Design review: a minibinder against an ArsR family regulator

The target is a DNA-binding transcriptional regulator of the ArsR family, from Actinomycetes. The site spans a helical surface and the neighboring strands and loop, and it carries several positively charged side chains.

Target sequence: MTDFDADSWAARFTLLSDPTRLRLVAEMHAHPGSTVAELAAAVGITENAASQSIRALRDQGWVRSEKAGRMVRYEVVGDAIVHRILHDIIGVGHIAPGHGHDHAHP

Starting binder, 92 residues: HPPRRPTLSRDELEDLITQFLHELYHAEDKGDDREAREVLRDLRAEVSKADNPRARFVARELEAVVRQPGLSAEEIVAGVERILEAVEAMPQ

Predicted complex (target, then binder):
């Protein structure tokens, strides 16, 4: 890789300047395979609002969809750099030190 | 007294189209034009269950896309996105 893609990364980080998008990404990171309805419920927003954010996140390379039967499930893209960034800055619960559990823990 | 007939509000139409857009995005990512056409037909079928002017408009627009059977998944996504924009532009 001869050049890092500054334009792409700038657009990707611009999307994360929104707290709702950050919460959605954090939720998808902690619970890979969530549907739009599940993500909307987890973040406390409408399905339409969640979908608008997820569409933008997909377009800018933060998340992707997988289909299992009739369900479209979302996860963070498989890029190692993306996973490291999210791990270090969002603090999703399933790998956070000191808590020892994912954030769905009762 | 509000009508008891099946209807889709503007928000419900947007939500329904958006849910199906996510299946279309998945089909586009795989280059699966047949899956995209099936999803499009399913969306039209779901919208057609509603009996209100906004739903009828969306059903007609979806039919116009469905009638073009040579479309790629990418073209279907673009068509459905245009329909969503039209719904967003509707008067309340």
């Amino acid at each position: 890789m001869t050049d890092f893609d500054a334009d792409s990364w700038a657009a990707r980080f611009t999307l994360l300047s929104d707290p709702t998008r950050l919460r959605l990404v954090a939720e998808m990171h902690a619970h890979p395979g969530s549907t739009v309805a599940e993500l909307a419920a987890a973040v406390g927003i409408t399905e339409n609002a969640a979908s608008q954010s997820i569409r933008a996140l997909r377009d800018q390379g933060w998340v992707r969809s997988e289909k299992a039967g009739r369900m479209v499930r979302y996860e963070v893209v498989g890029d190692a750099i993306v996973h490291r960034i999210l791990h270090d800055i969002i603090g999703v619960g399933h790998i956070a030190p000191g808590h020892g559990h994912d954030h769905a823990h009762p | 007294h509000p009508p008891r007939r099946p209807t889709l509000s503007r928000d419900e139409l947007e939500d329904l189209i958006t849910q199906f857009l996510h299946e279309l995005y998945h089909a586009e990512d795989k280059g699966d034009d047949r899956e995209a056409r099936e999803v499009l037909r399913d969306l039209r079928a779901e919208v057609s269950k509603a009996d209100n002017p906004r739903a009828r408009f969306v059903a007609r627009e979806l039919e116009a896309v469905v009638r073009q059977p040579g479309l790629s998944a990418e073209e279907i996504v673009a068509g459905v996105e245009r329909i969503l924009e039209a719904v967003e532009a509707m008067p309340q």

Binder helix 1 runs across target Glu47, Ser51, Arg55 and Arg58 on the helical side and target Ser65, Lys67, Val72 and Tyr74 in the strands, with helices 2 and 4 at its flanks. All structures and outcomes here are computed, not measured, with effects on binding judged from predicted complexes. Each round makes swaps in the working design, the best binder so far.

Round 1 combines p.Tyr25Phe and p.Val77Ile. Tyr25, in helix 1, hydrogen-bonds to target Arg55 and lies against it and Arg58, while Val77, in helix 4, has no steady contact. The variant is expected to be a much stronger binder and becomes the working design. Phe25 rests on target Ser51 and Arg55, and Ile77 also reaches that arginine. Binder Glu28 gains a salt bridge to target Arg55, while binder Asp29 loses its bridge to target Arg58. Better nonpolar packing around the Arg55 stem may explain the gain, though neither swap is tested alone.

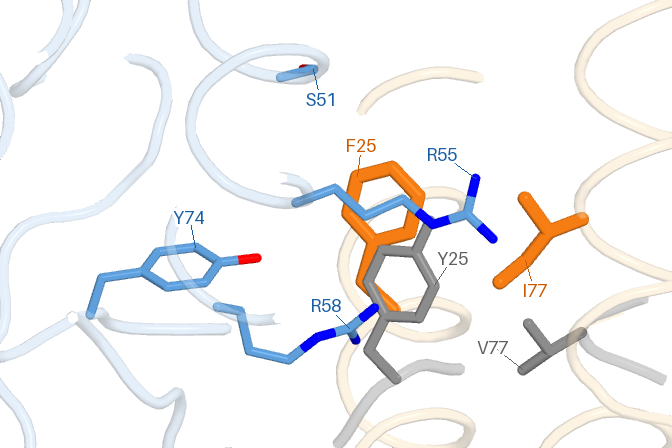
The swaps p.Tyr25Phe and p.Val77Ile, with old side chains in gray, new ones in orange, and target Ser51, Arg55, Arg58 and Tyr74 in blue. In every panel, a dashed line is a polar contact in that particular model; the description keeps to bonds found in a majority of the models.

Round 2 tries p.Phe20Tyr in helix 1 with p.Ile77Leu and p.Leu84Phe in helix 4. Phe20 leans on target Arg70, Ile77 meets target Arg55, and Leu84 grazes target Asn48. The set is strongly disfavored by the calculation and is dropped. No reliable bound arrangement emerges, so contacts cannot identify the cause.

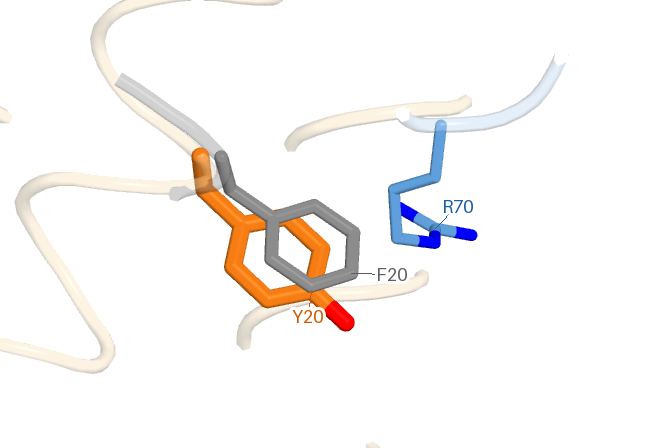
The swap p.Phe20Tyr beside target Arg70.

Round 3 pairs p.Glu28Lys with p.Glu74His. Glu28, in helix 1, forms salt bridges with target Arg55 and Arg58, and Glu74, in helix 4, just reaches the former. The pair is predicted to be very harmful. The binder's placement becomes uncertain, plausibly because a lysine would face two arginines that repel it.

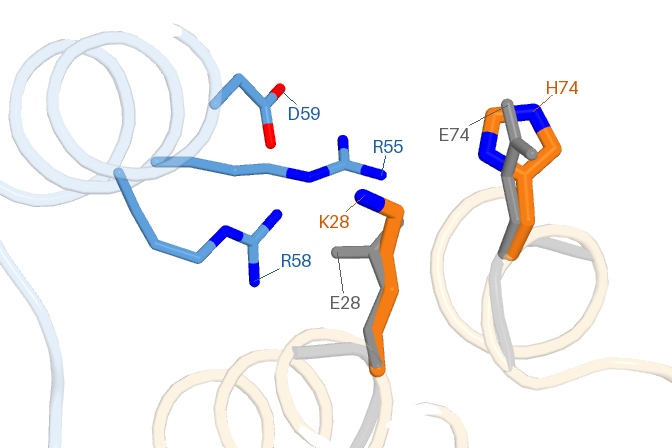
The swaps p.Glu28Lys and p.Glu74His, laid onto the earlier pose near target Arg55, Arg58 and Asp59.

Round 4 makes p.Phe20Tyr and p.Glu74Gln, changing the ring against target Arg70 and the acid at the edge of target Arg55. The variant underperforms badly in silico and cannot be placed reliably. Tyr20 is a suspect because round 2 shares it, but it is never isolated.

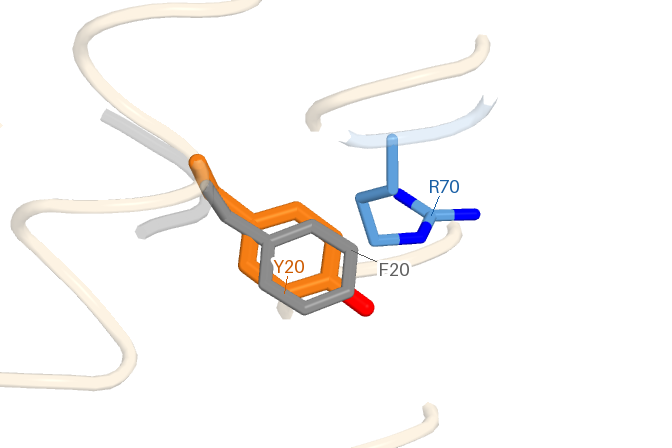
The swap p.Phe20Tyr with target Arg70.

Round 5 brings p.Glu23Gln, p.His26Trp and p.Asp29Glu to helix 1. Glu23 forms salt bridges with target Lys67 and Arg70, His26 hydrogen-bonds to target Ser65, and Asp29 touches target Arg58. The trio is favored by the calculation and is carried forward. Gln23 hydrogen-bonds to the backbone of target Arg70, Trp26 covers target Ser65 and Lys67, and Glu29 bonds to that serine. Binder Glu46 replaces binder Asp42 as a partner of target Arg70. The larger ring and longer acid may together fit the strand better.

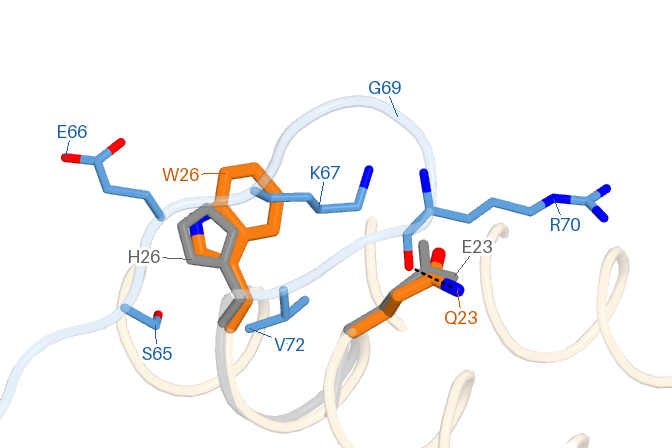
The swaps p.Glu23Gln and p.His26Trp near target Ser65, Lys67, Arg70 and Val72.

Round 6 tests p.Gln23Arg, p.Glu29Asp and p.Glu88Lys. Gln23 and Glu29 make the bonds just described, and Glu88, in helix 4, brushes target Asn48. The result is expected to be a much weaker binder. There is no trustworthy pose to inspect, but added positive charge probably suits this basic site poorly.

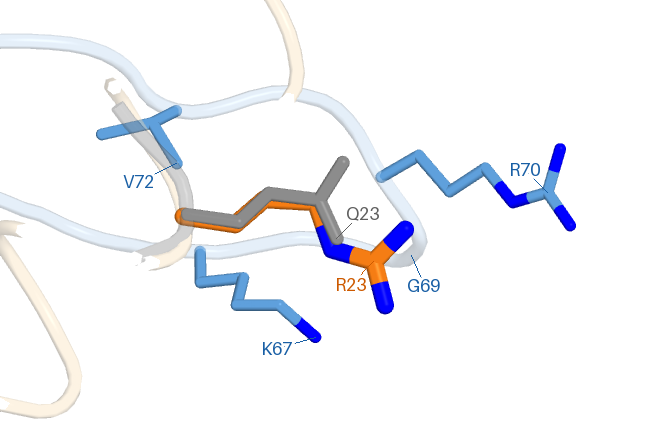
The swap p.Gln23Arg, laid onto the earlier pose near target Lys67, Arg70 and Val72.

Round 7 makes p.Asp15Arg alone, replacing a helix 1 acid that sits close to the like-charged target Glu47. The swap is predicted to be helpful and joins the working design. Arg15 has no steady partner, though binder Glu29 gains a bond to the backbone of target Ser65. Relief of repulsion is the likely benefit.

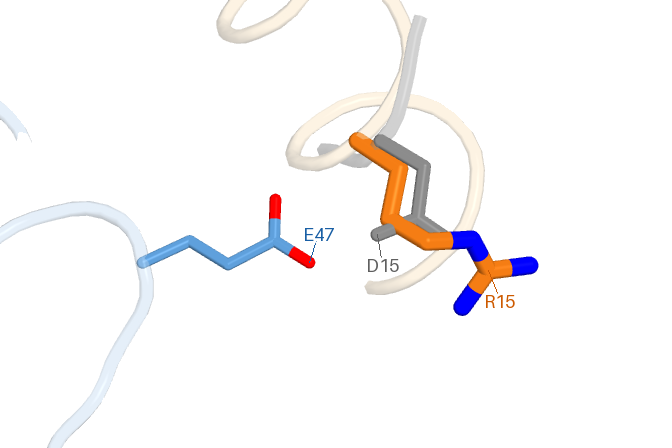
The swap p.Asp15Arg with target Glu47.

Round 8 combines p.Gln23Arg, p.Trp26His and p.Asp51Gly. Gln23 touches target Lys67, Arg70 and Val72, Trp26 lies along target Ser65 to Lys67, and Asp51 sits in a binder loop without steady contact. The calculation strongly disfavors the combination. His26 regains its bond to target Ser65, but Arg23 puts positive charge beside target Arg70, which loses its packing with binder Phe20 and Glu46. Repulsion and the smaller ring could both contribute.

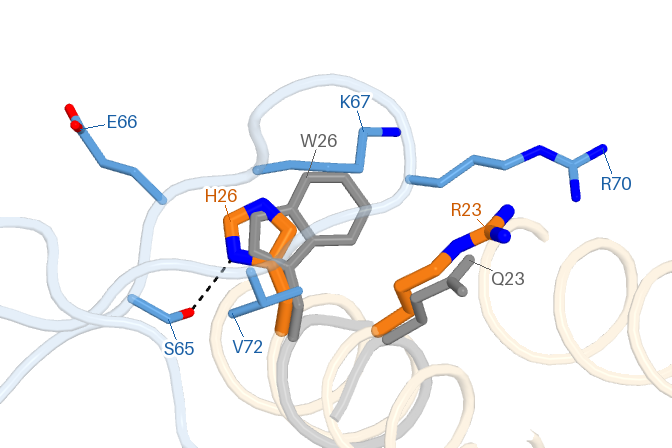
The swaps p.Trp26His and p.Gln23Arg near target Ser65, Glu66, Lys67 and Arg70.

Round 9 tries p.Trp26Gln, replacing the ring that spans target Ser65 to Lys67. It underperforms in silico. Gln26 touches target Lys67 and Val72 instead, and binder Phe20 and Glu46 again stop packing against target Arg70. The broad indole ring seems to cover the strand in a way a slim amide cannot.

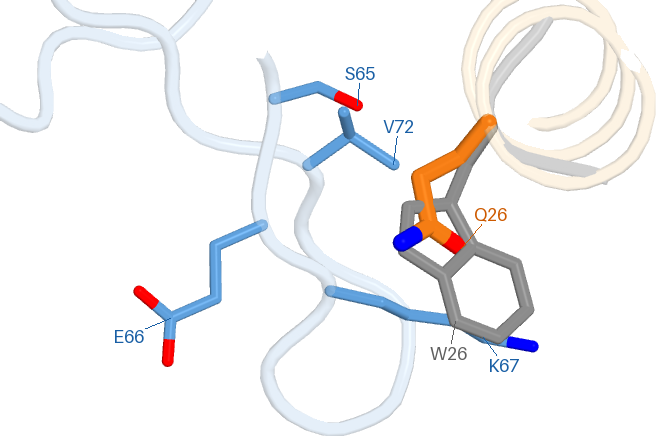
The swap p.Trp26Gln near target Ser65, Glu66, Lys67 and Val72.

Round 10 makes p.Gln23Glu, restoring the original acid where glutamine bonds to the backbone of target Arg70. The swap is predicted to be harmless but no real gain, so Gln23 stays. Glu23 forms salt bridges with target Lys67 and Arg70. In binder helix 2, Glu35 and Glu46 lose their bridges to those residues, while Asp42 gains one to the arginine. These exchanges appear to cancel.

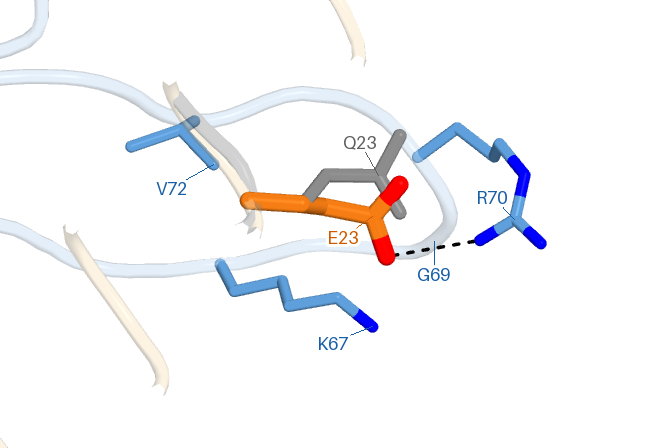
The swap p.Gln23Glu near target Lys67, Arg70 and Val72.

Round 11 groups p.Thr18Lys, p.Glu28Gln and p.Glu74Gln. Thr18, in helix 1, skims target Val36, Glu47 and Ser51. Glu28 bridges target Arg55 and Arg58, and Glu74 lightly meets the former. The group is predicted to be very harmful and yields no dependable pose. Neutralizing acids near the arginines is a plausible cause, as is crowding by the lysine.

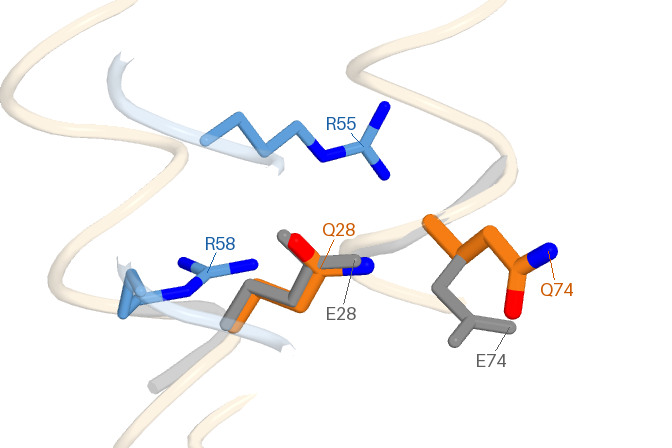
The swaps p.Glu28Gln and p.Glu74Gln, laid onto the earlier pose near target Arg55 and Arg58.

Round 12 tests p.Arg15Lys, where the arginine has no lasting target contact. The variant performs about equally in silico, and Arg15 is retained. Lys15 forms a salt bridge with target Glu47 to no evident advantage, which suggests that losing the aspartate is what matters here.

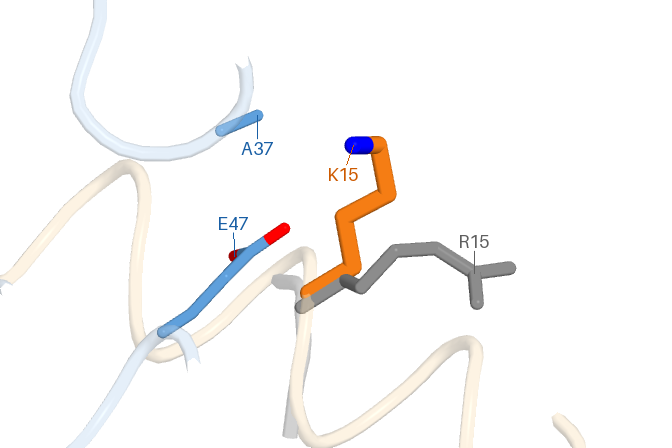
The swap p.Arg15Lys with target Ala37 and Glu47.

Round 13 makes p.His22Leu, p.Phe25Glu and p.Glu29Ser in helix 1. His22 nestles among target Val36, Ser51, Val72 and Tyr74, hydrogen-bonding to the serine and tyrosine. Phe25 rests on target Ser51 and Arg55, and Glu29 bonds to target Ser65. The variant is expected to be a far weaker binder. It has no credible placement, perhaps because several central contacts change at once.

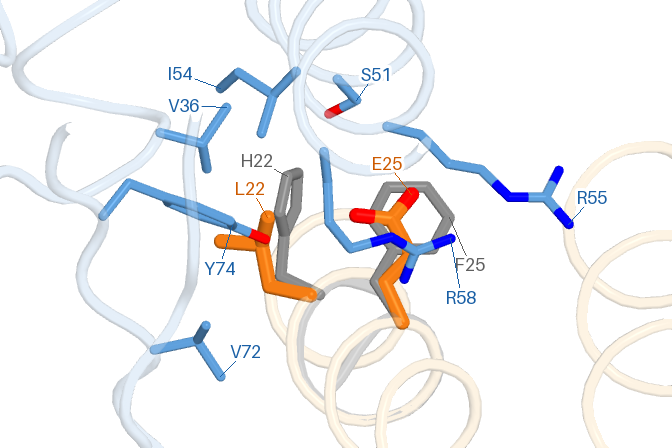
The swaps p.His22Leu and p.Phe25Glu, laid onto the earlier pose near target Val36, Ser51, Arg55 and Tyr74.

Round 14 tries p.Phe25Val, p.Glu81Ile and p.Glu88His. Phe25 lies against target Arg55, Glu81 forms a salt bridge to it from helix 4, and Glu88 now hydrogen-bonds to target Asn48. The set is heavily disfavored by the calculation. Its pose is unreliable, but removing both a ring and a countercharge from that arginine is a likely cost.

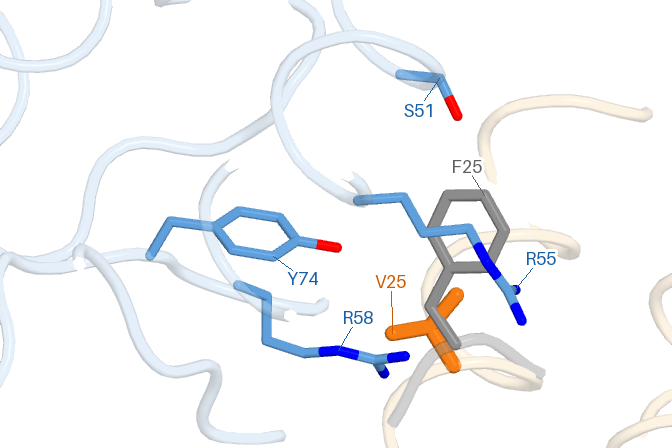
The swap p.Phe25Val near target Ser51, Arg55, Arg58 and Tyr74.

Round 15 makes p.Gln19Lys in helix 1, where glutamine has only glancing contact with target Arg70 and Met71. The swap is predicted to be harmful. Lys19 still grazes the arginine, but binder Glu46 no longer packs against it. Extra positive charge may unsettle this loop contact.

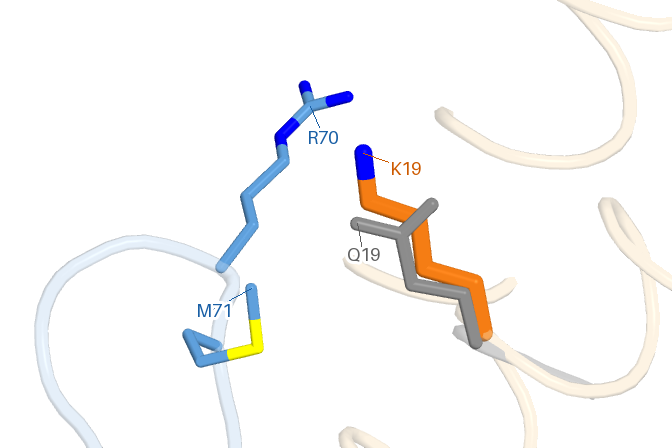
The swap p.Gln19Lys with target Arg70 and Met71.

Round 16 tests p.His22Gln, replacing the ring that both packs against and hydrogen-bonds to target Ser51 and Tyr74. It underperforms in silico by a wide margin. Gln22 keeps those bonds and still touches target Val36 and Val72, but loses the packing against the serine and tyrosine. The ring's shape therefore appears to matter beyond its hydrogen bonds.

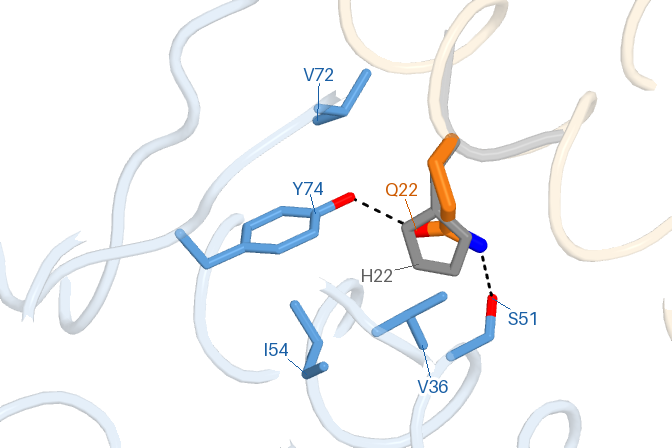
The swap p.His22Gln among target Val36, Ser51, Ile54, Val72 and Tyr74.

Round 17 tries p.Gln23Tyr, where glutamine touches target Lys67, Arg70 and Val72. The variant is expected to be a weaker binder. Tyr23 loses the valine contact and the bond to the arginine's backbone. Binder Phe20 and Glu46 stop packing against target Arg70, and binder Glu35 loses its bridge to target Lys67, suggesting that the bulky ring displaces its neighbors.

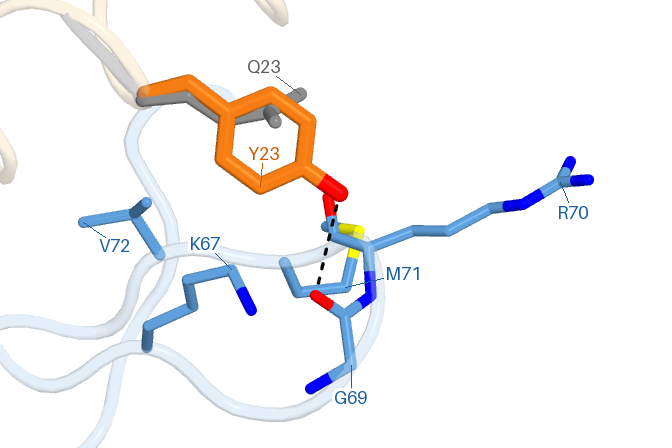
The swap p.Gln23Tyr near target Lys67, Arg70, Met71 and Val72.

The best design overall comes from round 7 and carries p.Asp15Arg, p.Glu23Gln, p.Tyr25Phe, p.His26Trp, p.Asp29Glu and p.Val77Ile. It is expected to be a much stronger binder than the start, and its interface is predicted with confidence.

Final sequence: HPPRRPTLSRDELERLITQFLHQLFWAEEKGDDREAREVLRDLRAEVSKADNPRARFVARELEAVVRQPGLSAEEIIAGVERILEAVEAMPQ

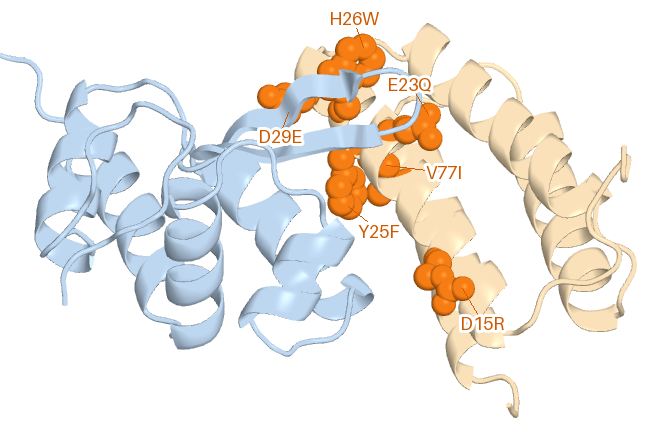
The whole final complex, with the target in pale blue, the binder in pale orange and side chains that differ from the start as orange spheres.

The predictions favor a binder whose helix 1 presents rings to the target, with acids around them. On the binder, single swaps support histidine at 22 most strongly, then tryptophan at 26, glutamine or glutamate at 23, and arginine or lysine over aspartate at 15. Phe25 and Ile77 are favored as a pair against target Arg55.

Support for the remaining positions comes from modelled contacts and combined swaps. Binder Glu28 and Glu81 pair with target Arg55, and Glu28 also with target Arg58. Binder Glu29 bonds to target Ser65, Glu35 to target Lys67 and Glu88 to target Asn48, while binder Phe20 and Glu46 hold target Arg70.

The predictions argue against glutamine at binder positions 22 or 26, tyrosine at 23 and lysine at 19. Less directly, they disfavor arginine at 23, tyrosine at 20, losing the ring at 25, and removing the acids that face the target's arginines.